The target is proteinase inhibitor I13 (potato inhibitor I) from Corchorus.

Target sequence, possibly a single domain of the protein: MSSYQDGGKSSCQETVVEKEETVKENRDFDDGKKRSWPELKGENVEIAKATILKERPDVYVVVLPEGAPWTMDYRSNRVRLAVNEKDQVVNVPVIG

Starting nanobody, numbered sequentially along the chain: QVQLQESGGGLVQSGGSLRLSCAASRNVIRILSTGWYRQAPGNQRELVASITRDGSPVYVDSVKGRFTISRDIAENTVYLQMNSLNPEDTAVYYCKGTDRLSRLLIDYWGKGTQVTVSS

Co-folded model of the target and the binder:
Amino acid sequence: MSSYQDGGKSSCQETVVEKEETVKENRDFDDGKKRSWPELKGENVEIAKATILKERPDVYVVVLPEGAPWTMDYRSNRVRLAVNEKDQVVNVPVIG
Amino acid sequence: QVQLQESGGGLVQSGGSLRLSCAASRNVIRILSTGWYRQAPGNQRELVASITRDGSPVYVDSVKGRFTISRDIAENTVYLQMNSLNPEDTAVYYCKGTDRLSRLLIDYWGKGTQVTVSS
Repeated sequence: MSSYQDGGKSSCQETVVEKEETVKENRDFDDGKKRSWPELKGENVEIAKATILKERPDVYVVVLPEGAPWTMDYRSNRVRLAVNEKDQVVNVPVIG
Repeated sequence: QVQLQESGGGLVQSGGSLRLSCAASRNVIRILSTGWYRQAPGNQRELVASITRDGSPVYVDSVKGRFTISRDIAENTVYLQMNSLNPEDTAVYYCKGTDRLSRLLIDYWGKGTQVTVSS
């Protein structure tokens, strides 16, 4: 797929038109469905999980201890929660 | 490892009360976050109430004011007092415990106890 950015590829062409599609597709802005739960930062983890699954039953929730490393991949149906020893969510839950 | 055993379910008329117990096989209630979940036929298992290691309870809205979660650390047991029951509370109730002190975050589940509320 060529994205045209008139940047450097001299060769004849109209080369690479990169941004538009990629940006829009990556945005998978997913249609206005909720993707972030800033109101759940600080909430009890069991309540947070229940709230997320009630609002988006199509996602799955991963709970990790605070400070644990996260994988760098992206999943469009996953929400990760970091939780401290008092069962409180310490991050803003978001899809990814 | 840790085994959780629920008891106290049964058949009760609408408006009635039941008390569920969840006994752990080891002295671990002090270190677990524990809670109750329920599952009616055809539905997903859903949270009812949870209690943190320091004893702070939380409840879903549908049971606030009617259900009380508590624990007795010395008896290594968690309880759910259910008052003002109605037929929508009919479900299998499961006890869950989670060890938040280990980096593994292991969940332990009981086998469940049936609660049936007749109208």

All structures and changes in binding described here are computed predictions, not measurements.

## Variant 1: p.Ile29Leu and p.Arg53Lys

With p.Ile29Leu in CDR1 and p.Arg53Lys in CDR2, predicted binding is improved over the starting nanobody. Neither side chain at position 29 keeps contact with the target. Arg53 grazes the target's Glu85 and Asp87, and Lys53 keeps the positive charge while grazing only Glu85. These contacts do not explain the gain. Both mutations are carried forward into the reference, the best design so far, from which each new variant is made and against which it is judged.

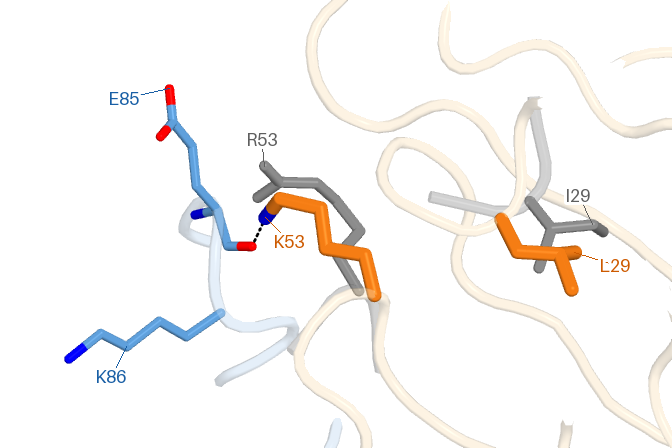
Close-up of p.Arg53Lys and p.Ile29Leu, with old side chains in gray, new ones in orange, and target residues Glu85 and Lys86 in blue. Only one of the repeated predictions is pictured each time, with dashes for its possible hydrogen bonds; the text counts only contacts that most of the models share.

## Variant 2: p.Val58Leu

The CDR2 mutation p.Val58Leu is expected to hurt binding. Leucine rests against the target's Asn44 and Ile47, as valine does, but nearby packing suffers: binder Leu47 loses target Ala50, and binder Ser50 loses target Glu46. The longer side chain may hold this face of the nanobody away from the target's helix. Val58 stays.

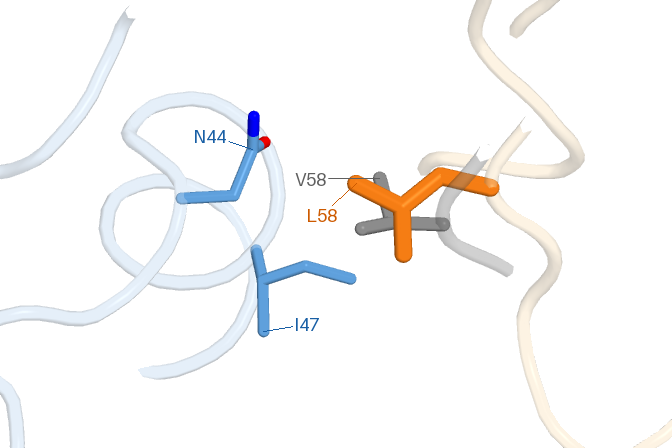
The site of p.Val58Leu, with target residues Asn44 and Ile47.

## Variant 3: p.Leu32Gln and p.Arg103Leu

Combining p.Leu32Gln in CDR1 with p.Arg103Leu in CDR3 reduces predicted binding. Leu32 has no lasting partner, whereas the amide of Gln32 hydrogen-bonds to the target's Asp87 and Asn84 backbone. Position 103 lies against target Ala68 as either arginine or leucine.

The nanobody also shifts, and its Ser33 loses a hydrogen bond to target Asp87. Binder Arg100 gives up its salt bridge to the target's Glu46 and its packing with Asp87, reaching Pro65 and the Val83 backbone instead. With so much rearranged, the loss cannot be assigned to either mutation, and the reference stands.

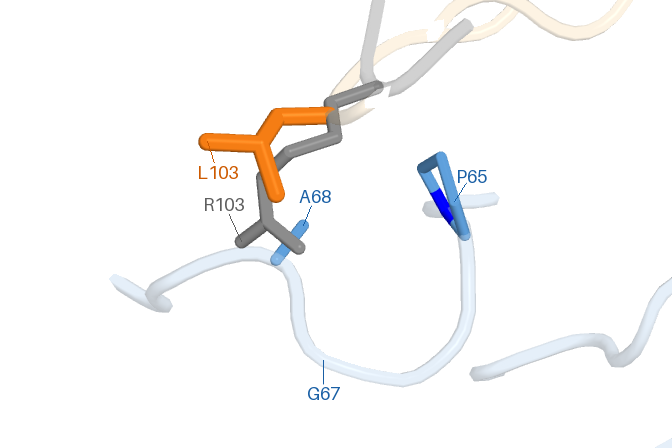
View of p.Arg103Leu near target Pro65, Gly67 and Ala68, with the old binder superimposed on the new pose.

## Variant 4: p.Val28Ile, p.Leu32Gln and p.Thr52Ser

When p.Val28Ile and p.Leu32Gln in CDR1 join p.Thr52Ser in CDR2, the modelled interface improves greatly. Position 28 stays out of contact. Gln32, replacing an unengaged leucine, fits against the target's Glu85 and Asp87 and hydrogen-bonds to Asp87 and the backbone of Asn84 and Glu85. Where Thr52 only leans on target Asp87, Ser52 hydrogen-bonds to it.

As in variant 3, binder Ser33 releases target Asp87, and binder Arg100 loses its Glu46 salt bridge and Asp87 packing. Arg100 now lies along the target's Pro65 and bonds to the backbone of Val83 and Asn84. Well-placed hydrogen-bond donors probably suit this acidic loop, although this comparison cannot apportion the credit. All three mutations enter the reference.

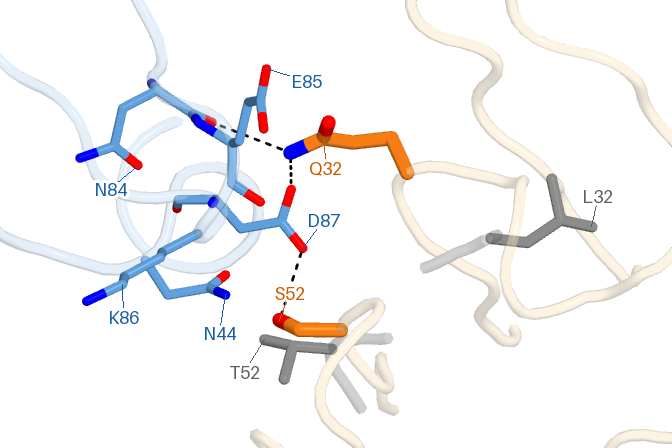
Close-up of p.Thr52Ser and p.Leu32Gln with target Asn44, Asn84, Glu85, Lys86 and Asp87.

## Variant 5: p.Gln32Arg and p.Ser102Gly

Together, p.Gln32Arg in CDR1 and p.Ser102Gly in CDR3 are predicted to be very harmful. Arg32 forms a salt bridge with target Asp87 and keeps the bond to the Asn84 backbone, but lacks glutamine's close packing and its bond to the Glu85 backbone. Gly102 loses serine's light contact with target Pro65 and Ala68, and binder Arg100 lets go of target Val83 and Asn84. A bulky Arg32 may displace Arg100, or glycine may loosen CDR3. Neither mutation is kept.

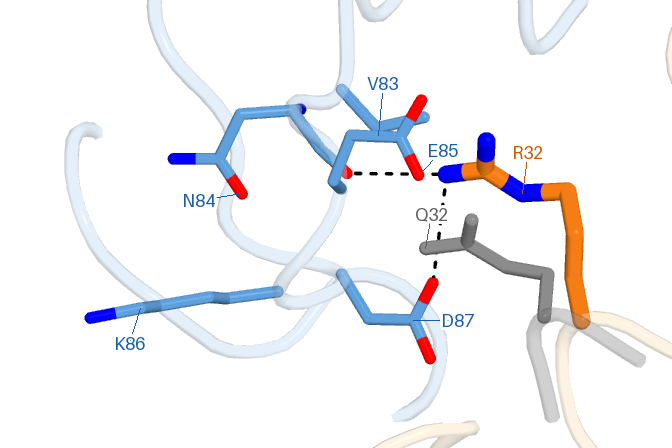
The p.Gln32Arg mutation beside the target stretch from Val83 to Asp87.

## Variant 6: p.Leu101Ile and p.Leu104Arg

With p.Leu101Ile and p.Leu104Arg, both in CDR3, the modelled interface deteriorates. Leu101 brushes target Pro65, while Ile101 has no consistent contact. Leu104 skims target Leu64 and Pro65, while Arg104 reaches only the proline. Binder Arg100 also loses its packing against target Asn84, so these peripheral leucines may help shape the loop. Both leucines are retained.

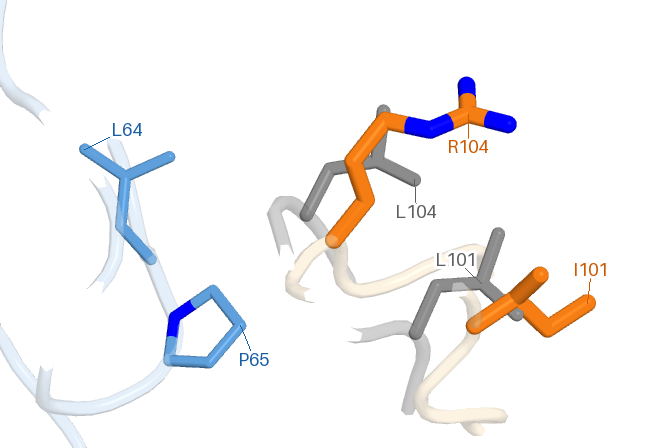
View of p.Leu104Arg and p.Leu101Ile with target Leu64 and Pro65.

## Variant 7: p.Arg103Leu

On its own, p.Arg103Leu in CDR3 lowers predicted binding. Arg103 lies against target Pro69 in the reference, and the shorter leucine meets Ala68 instead. Arginine's reach may suit this edge of the site better, but the exchange of contacts is too modest to give a firm explanation. Arg103 stays.

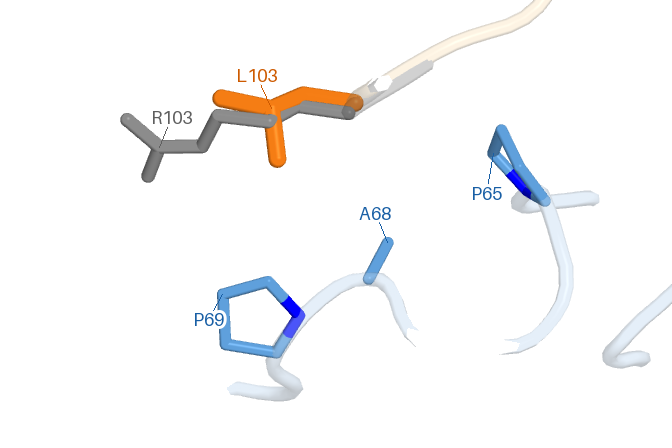
Close-up of p.Arg103Leu with target Pro65, Ala68 and Pro69.

## Variant 8: p.Ile31Leu

The CDR1 mutation p.Ile31Leu is expected to help binding. Neither residue makes a stable contact with the target, so the contacts offer no explanation. An indirect effect on the loop that carries the neighbouring Gln32 is possible. Leu31 becomes part of the reference.

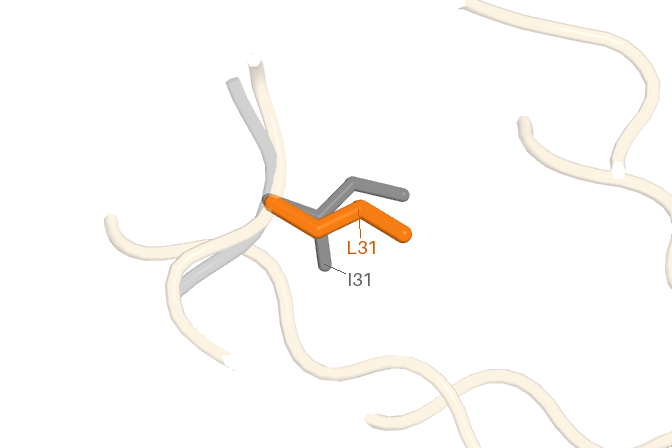
The site of p.Ile31Leu, with no target residue near enough to be drawn.

## Variant 9: p.Val58Met and p.Tyr59Ile

After p.Val58Met and p.Tyr59Ile in CDR2, predicted binding is sharply reduced. Met58 keeps valine's contact with target Ile47 but loses Asn44, and Ile59 lacks tyrosine's faint contact with Ile47. Binder Ser50 comes away from target Glu46, and binder Ser52 loses its hydrogen bond to target Asp87. A new salt bridge from binder Asp54 to target Lys86 does not compensate.

As in variant 2, a longer residue at position 58 may unseat CDR2, though removing the tyrosine could also contribute. The reference is unchanged.

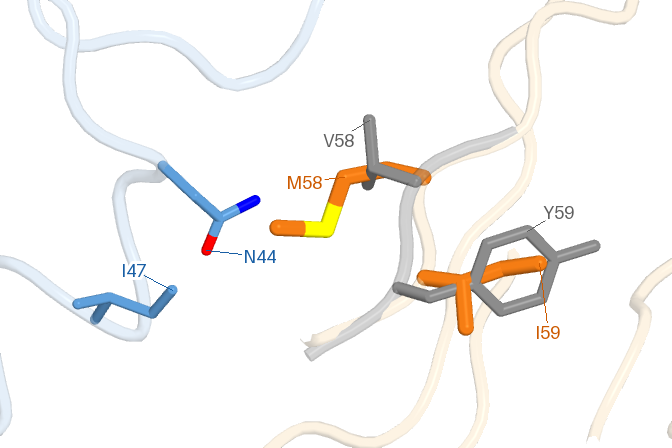
View of p.Val58Met and p.Tyr59Ile near target Asn44 and Ile47, with the old binder overlaid on the new pose.

## Variant 10: p.Arg100Lys

In CDR3, p.Arg100Lys is predicted to be harmful. Arg100 fits against the target's Pro65, Asn84 and Glu85 and hydrogen-bonds to the backbone of Val83 and Asn84. Lysine still meets Pro65 and Glu85, and adds a salt bridge to the latter, but loses the backbone bonds and the Asn84 packing. Charge alone therefore seems insufficient: arginine's flat guanidinium group can span neighbouring carbonyls more readily than lysine's amine. Arg100 is retained.

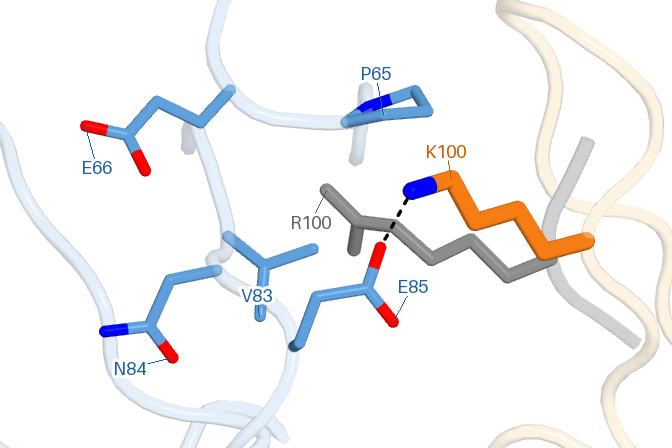
Close-up of p.Arg100Lys among target Pro65, Glu66, Val83, Asn84 and Glu85.

## Variant 11: p.Ser52Thr and p.Ser102Gly

Pairing p.Ser52Thr in CDR2 with p.Ser102Gly in CDR3 makes the modelled interface much worse. Thr52 touches target Asp87 without making serine's hydrogen bond. Gly102 gives up glancing contacts with target Pro65 and Ala68, and binder Arg100 no longer sits against target Asn84. That last loss also occurs with Gly102 in variant 5, which hints that a more flexible CDR3 positions Arg100 less well. Neither mutation is adopted.

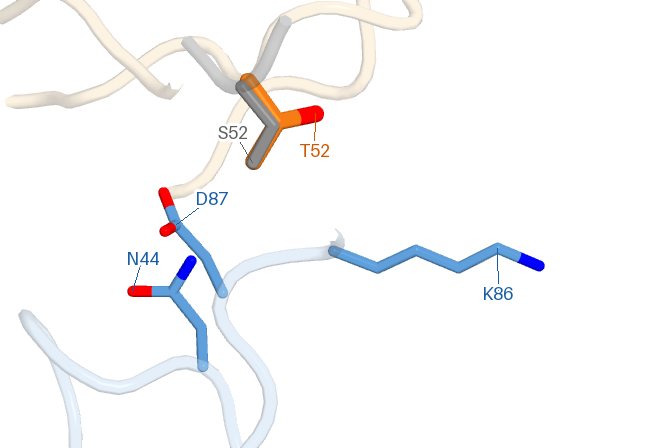
The p.Ser52Thr mutation with target Asn44, Lys86 and Asp87.

## Variant 12: p.Arg103Leu

Made in the reference that now carries Leu31, p.Arg103Leu leaves predicted binding essentially unchanged. Arginine's packing against target Pro69 gives way to loose contacts spread over Leu64, Pro65, Ala68 and Pro69, which may roughly offset it. The same mutation is unfavorable in variant 7, so its effect appears to depend on the background or on small differences in the model. The reference keeps Arg103.

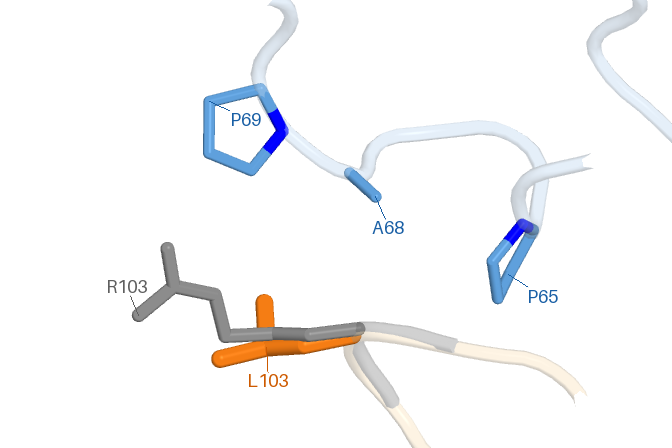
The site of p.Arg103Leu alongside target Pro65, Ala68 and Pro69.

## Variant 13: p.Ser52Thr

By itself, p.Ser52Thr is expected to hurt binding. The hydrogen bond from this CDR2 position to target Asp87 again becomes a simple packing contact. Both residues carry a hydroxyl, but threonine's extra methyl group probably restricts where it can point. This supports a share for Ser52 in the gain of variant 4, while the larger loss in variant 11 suggests that Gly102 adds a cost there. Ser52 stays.

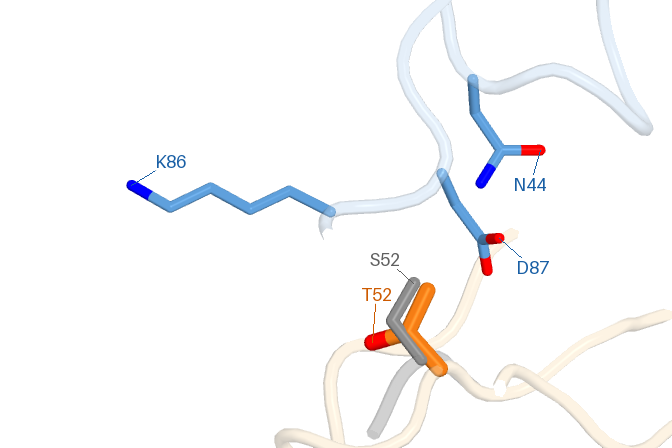
Close-up of p.Ser52Thr near target Asn44, Lys86 and Asp87.

## Variant 14: p.Ser33Arg and p.Lys96Thr

With p.Ser33Arg in CDR1 and p.Lys96Thr in CDR3, predicted binding falls steeply. Ser33 hardly reaches target Asp87, whereas Arg33 forms a salt bridge with it and also presses against Val45 and Glu46. Thr96 is out of contact, which removes lysine's salt bridge to target Glu46 along with its closeness to the like-charged Lys49.

The pose shifts as well. Binder Gln32 moves its backbone bond from target Asn84 to Glu85, binder Ser50 trades packing for a hydrogen bond with Glu46, and in CDR3, Leu105 gains target Val45 while Arg100 loses target Pro65. Either the missing Lys96 salt bridge or crowding by Arg33 could be responsible, and both mutations are dropped.

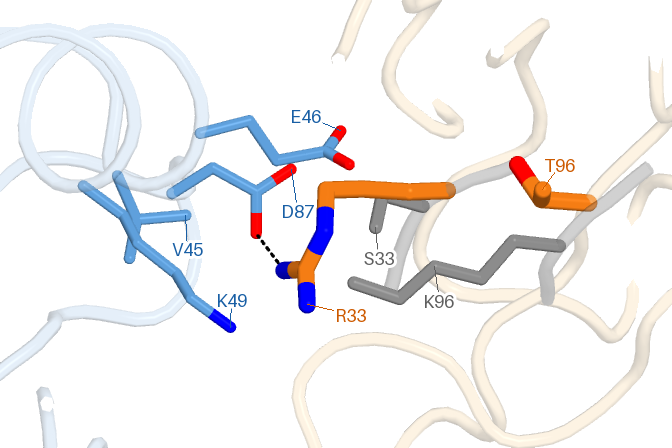
View of p.Ser33Arg and p.Lys96Thr with target Val45, Glu46, Lys49 and Asp87.

## Variant 15: p.Ser52Thr, p.Ser56Thr and p.Arg103Asp

The combination of p.Ser52Thr and p.Ser56Thr in CDR2 with p.Arg103Asp in CDR3 is predicted to be strongly harmful. Thr52 again forfeits the hydrogen bond to target Asp87, and position 56 has no regular partner before or after. Asp103 replaces arginine's packing against target Pro69 with marginal contacts to Leu64, Pro65, Ala68 and Pro69. The loss exceeds that of Thr52 alone, perhaps because a short carboxylate suits this nonpolar patch poorly. None of the three is kept.

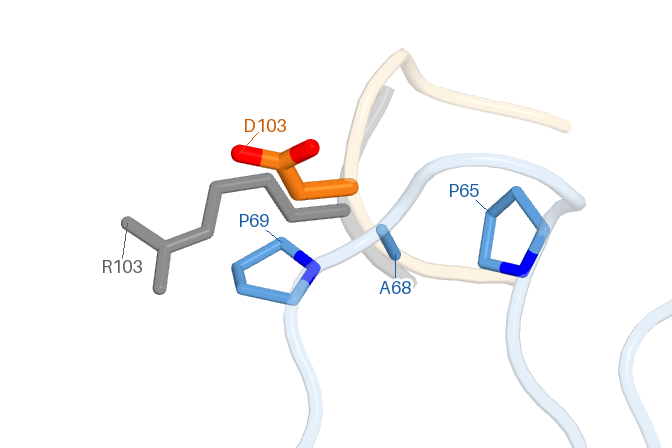
Close-up of p.Arg103Asp with target Pro65, Ala68 and Pro69.

## Variant 16: p.Gln32Arg and p.Arg100Val

Under p.Gln32Arg in CDR1 and p.Arg100Val in CDR3, the modelled interface deteriorates severely. Val100 only brushes target Pro65, and its side chain cannot make arginine's hydrogen bonds to the target's Val83 and Asn84 backbone. Arg32 bonds to that backbone itself and replaces glutamine's hydrogen bond and packing at target Asp87 with a salt bridge, while binder Ser52 loses its own bond to Asp87. An arginine arriving from CDR1 apparently cannot stand in for Gln32 and Arg100 together. The reference stands.

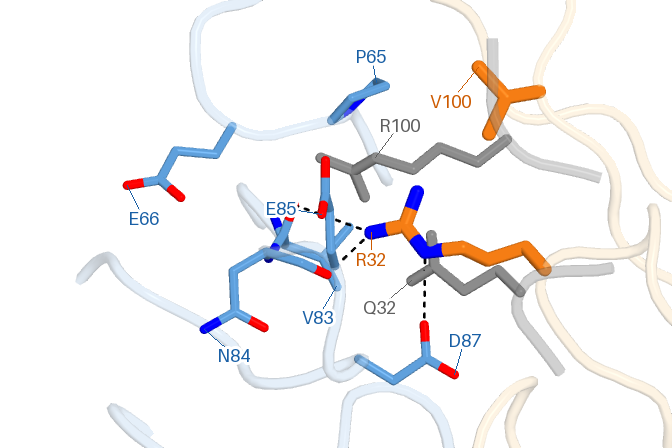
View of p.Gln32Arg and p.Arg100Val with target Pro65, Glu66, Val83, Asn84, Glu85 and Asp87.

## The best design and what the target favors

The best design is variant 8, which carries p.Val28Ile, p.Ile29Leu, p.Ile31Leu, p.Leu32Gln, p.Thr52Ser and p.Arg53Lys. Its interface is modelled with confidence, and its predicted binding is greatly improved over the start.

Final sequence: QVQLQESGGGLVQSGGSLRLSCAASRNILRLQSTGWYRQAPGNQRELVASISKDGSPVYVDSVKGRFTISRDIAENTVYLQMNSLNPEDTAVYYCKGTDRLSRLLIDYWGKGTQVTVSS

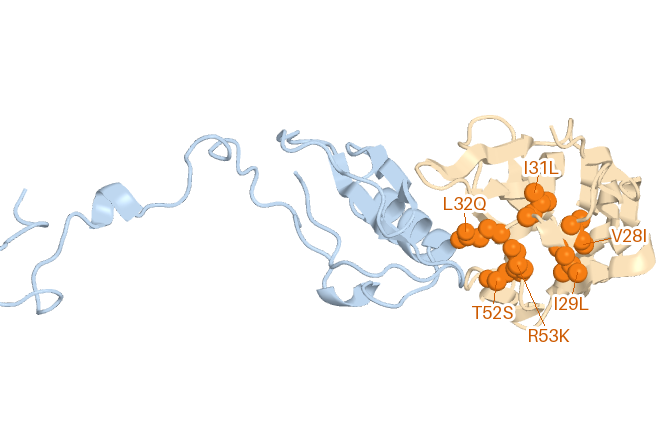
The whole final complex, with the target in pale blue, the binder in pale orange and the side chains that differ from the start as orange spheres.

Along the target's Val83 to Asp87 stretch, the predictions favor precisely placed hydrogen-bond donors: binder Gln32 for Asp87 and the Asn84 backbone, Ser52 for Asp87, and Arg100 for the Val83 and Asn84 backbone. Single mutations support Ser52 and Arg100, while the case for Gln32 rests on its contacts and on combined changes.

At the target's helix, the favored design meets Glu46 with the Tyr37 hydroxyl, the Lys96 charge and a small Ser50, and covers target Ile47 with the hydrophobic binder residues Leu47 and Val58. In CDR3, Leu105 supplies a nonpolar surface for target Val63 and Pro65, and Arg103 reaches target Pro69, with leucine at best harmless in its place. Binder Leu31 is also preferred, for reasons the contacts do not reveal.

The predictions argue against longer side chains at binder position 58, threonine at 52 and lysine at 100. On evidence from combined mutations, they also disfavor arginine at 32, valine at 100, glycine at 102, aspartate at 103, and Arg33 paired with Thr96. A new salt bridge is a poor guide here: each variant that gains one also loses existing hydrogen bonds or packing, and is predicted to bind less well.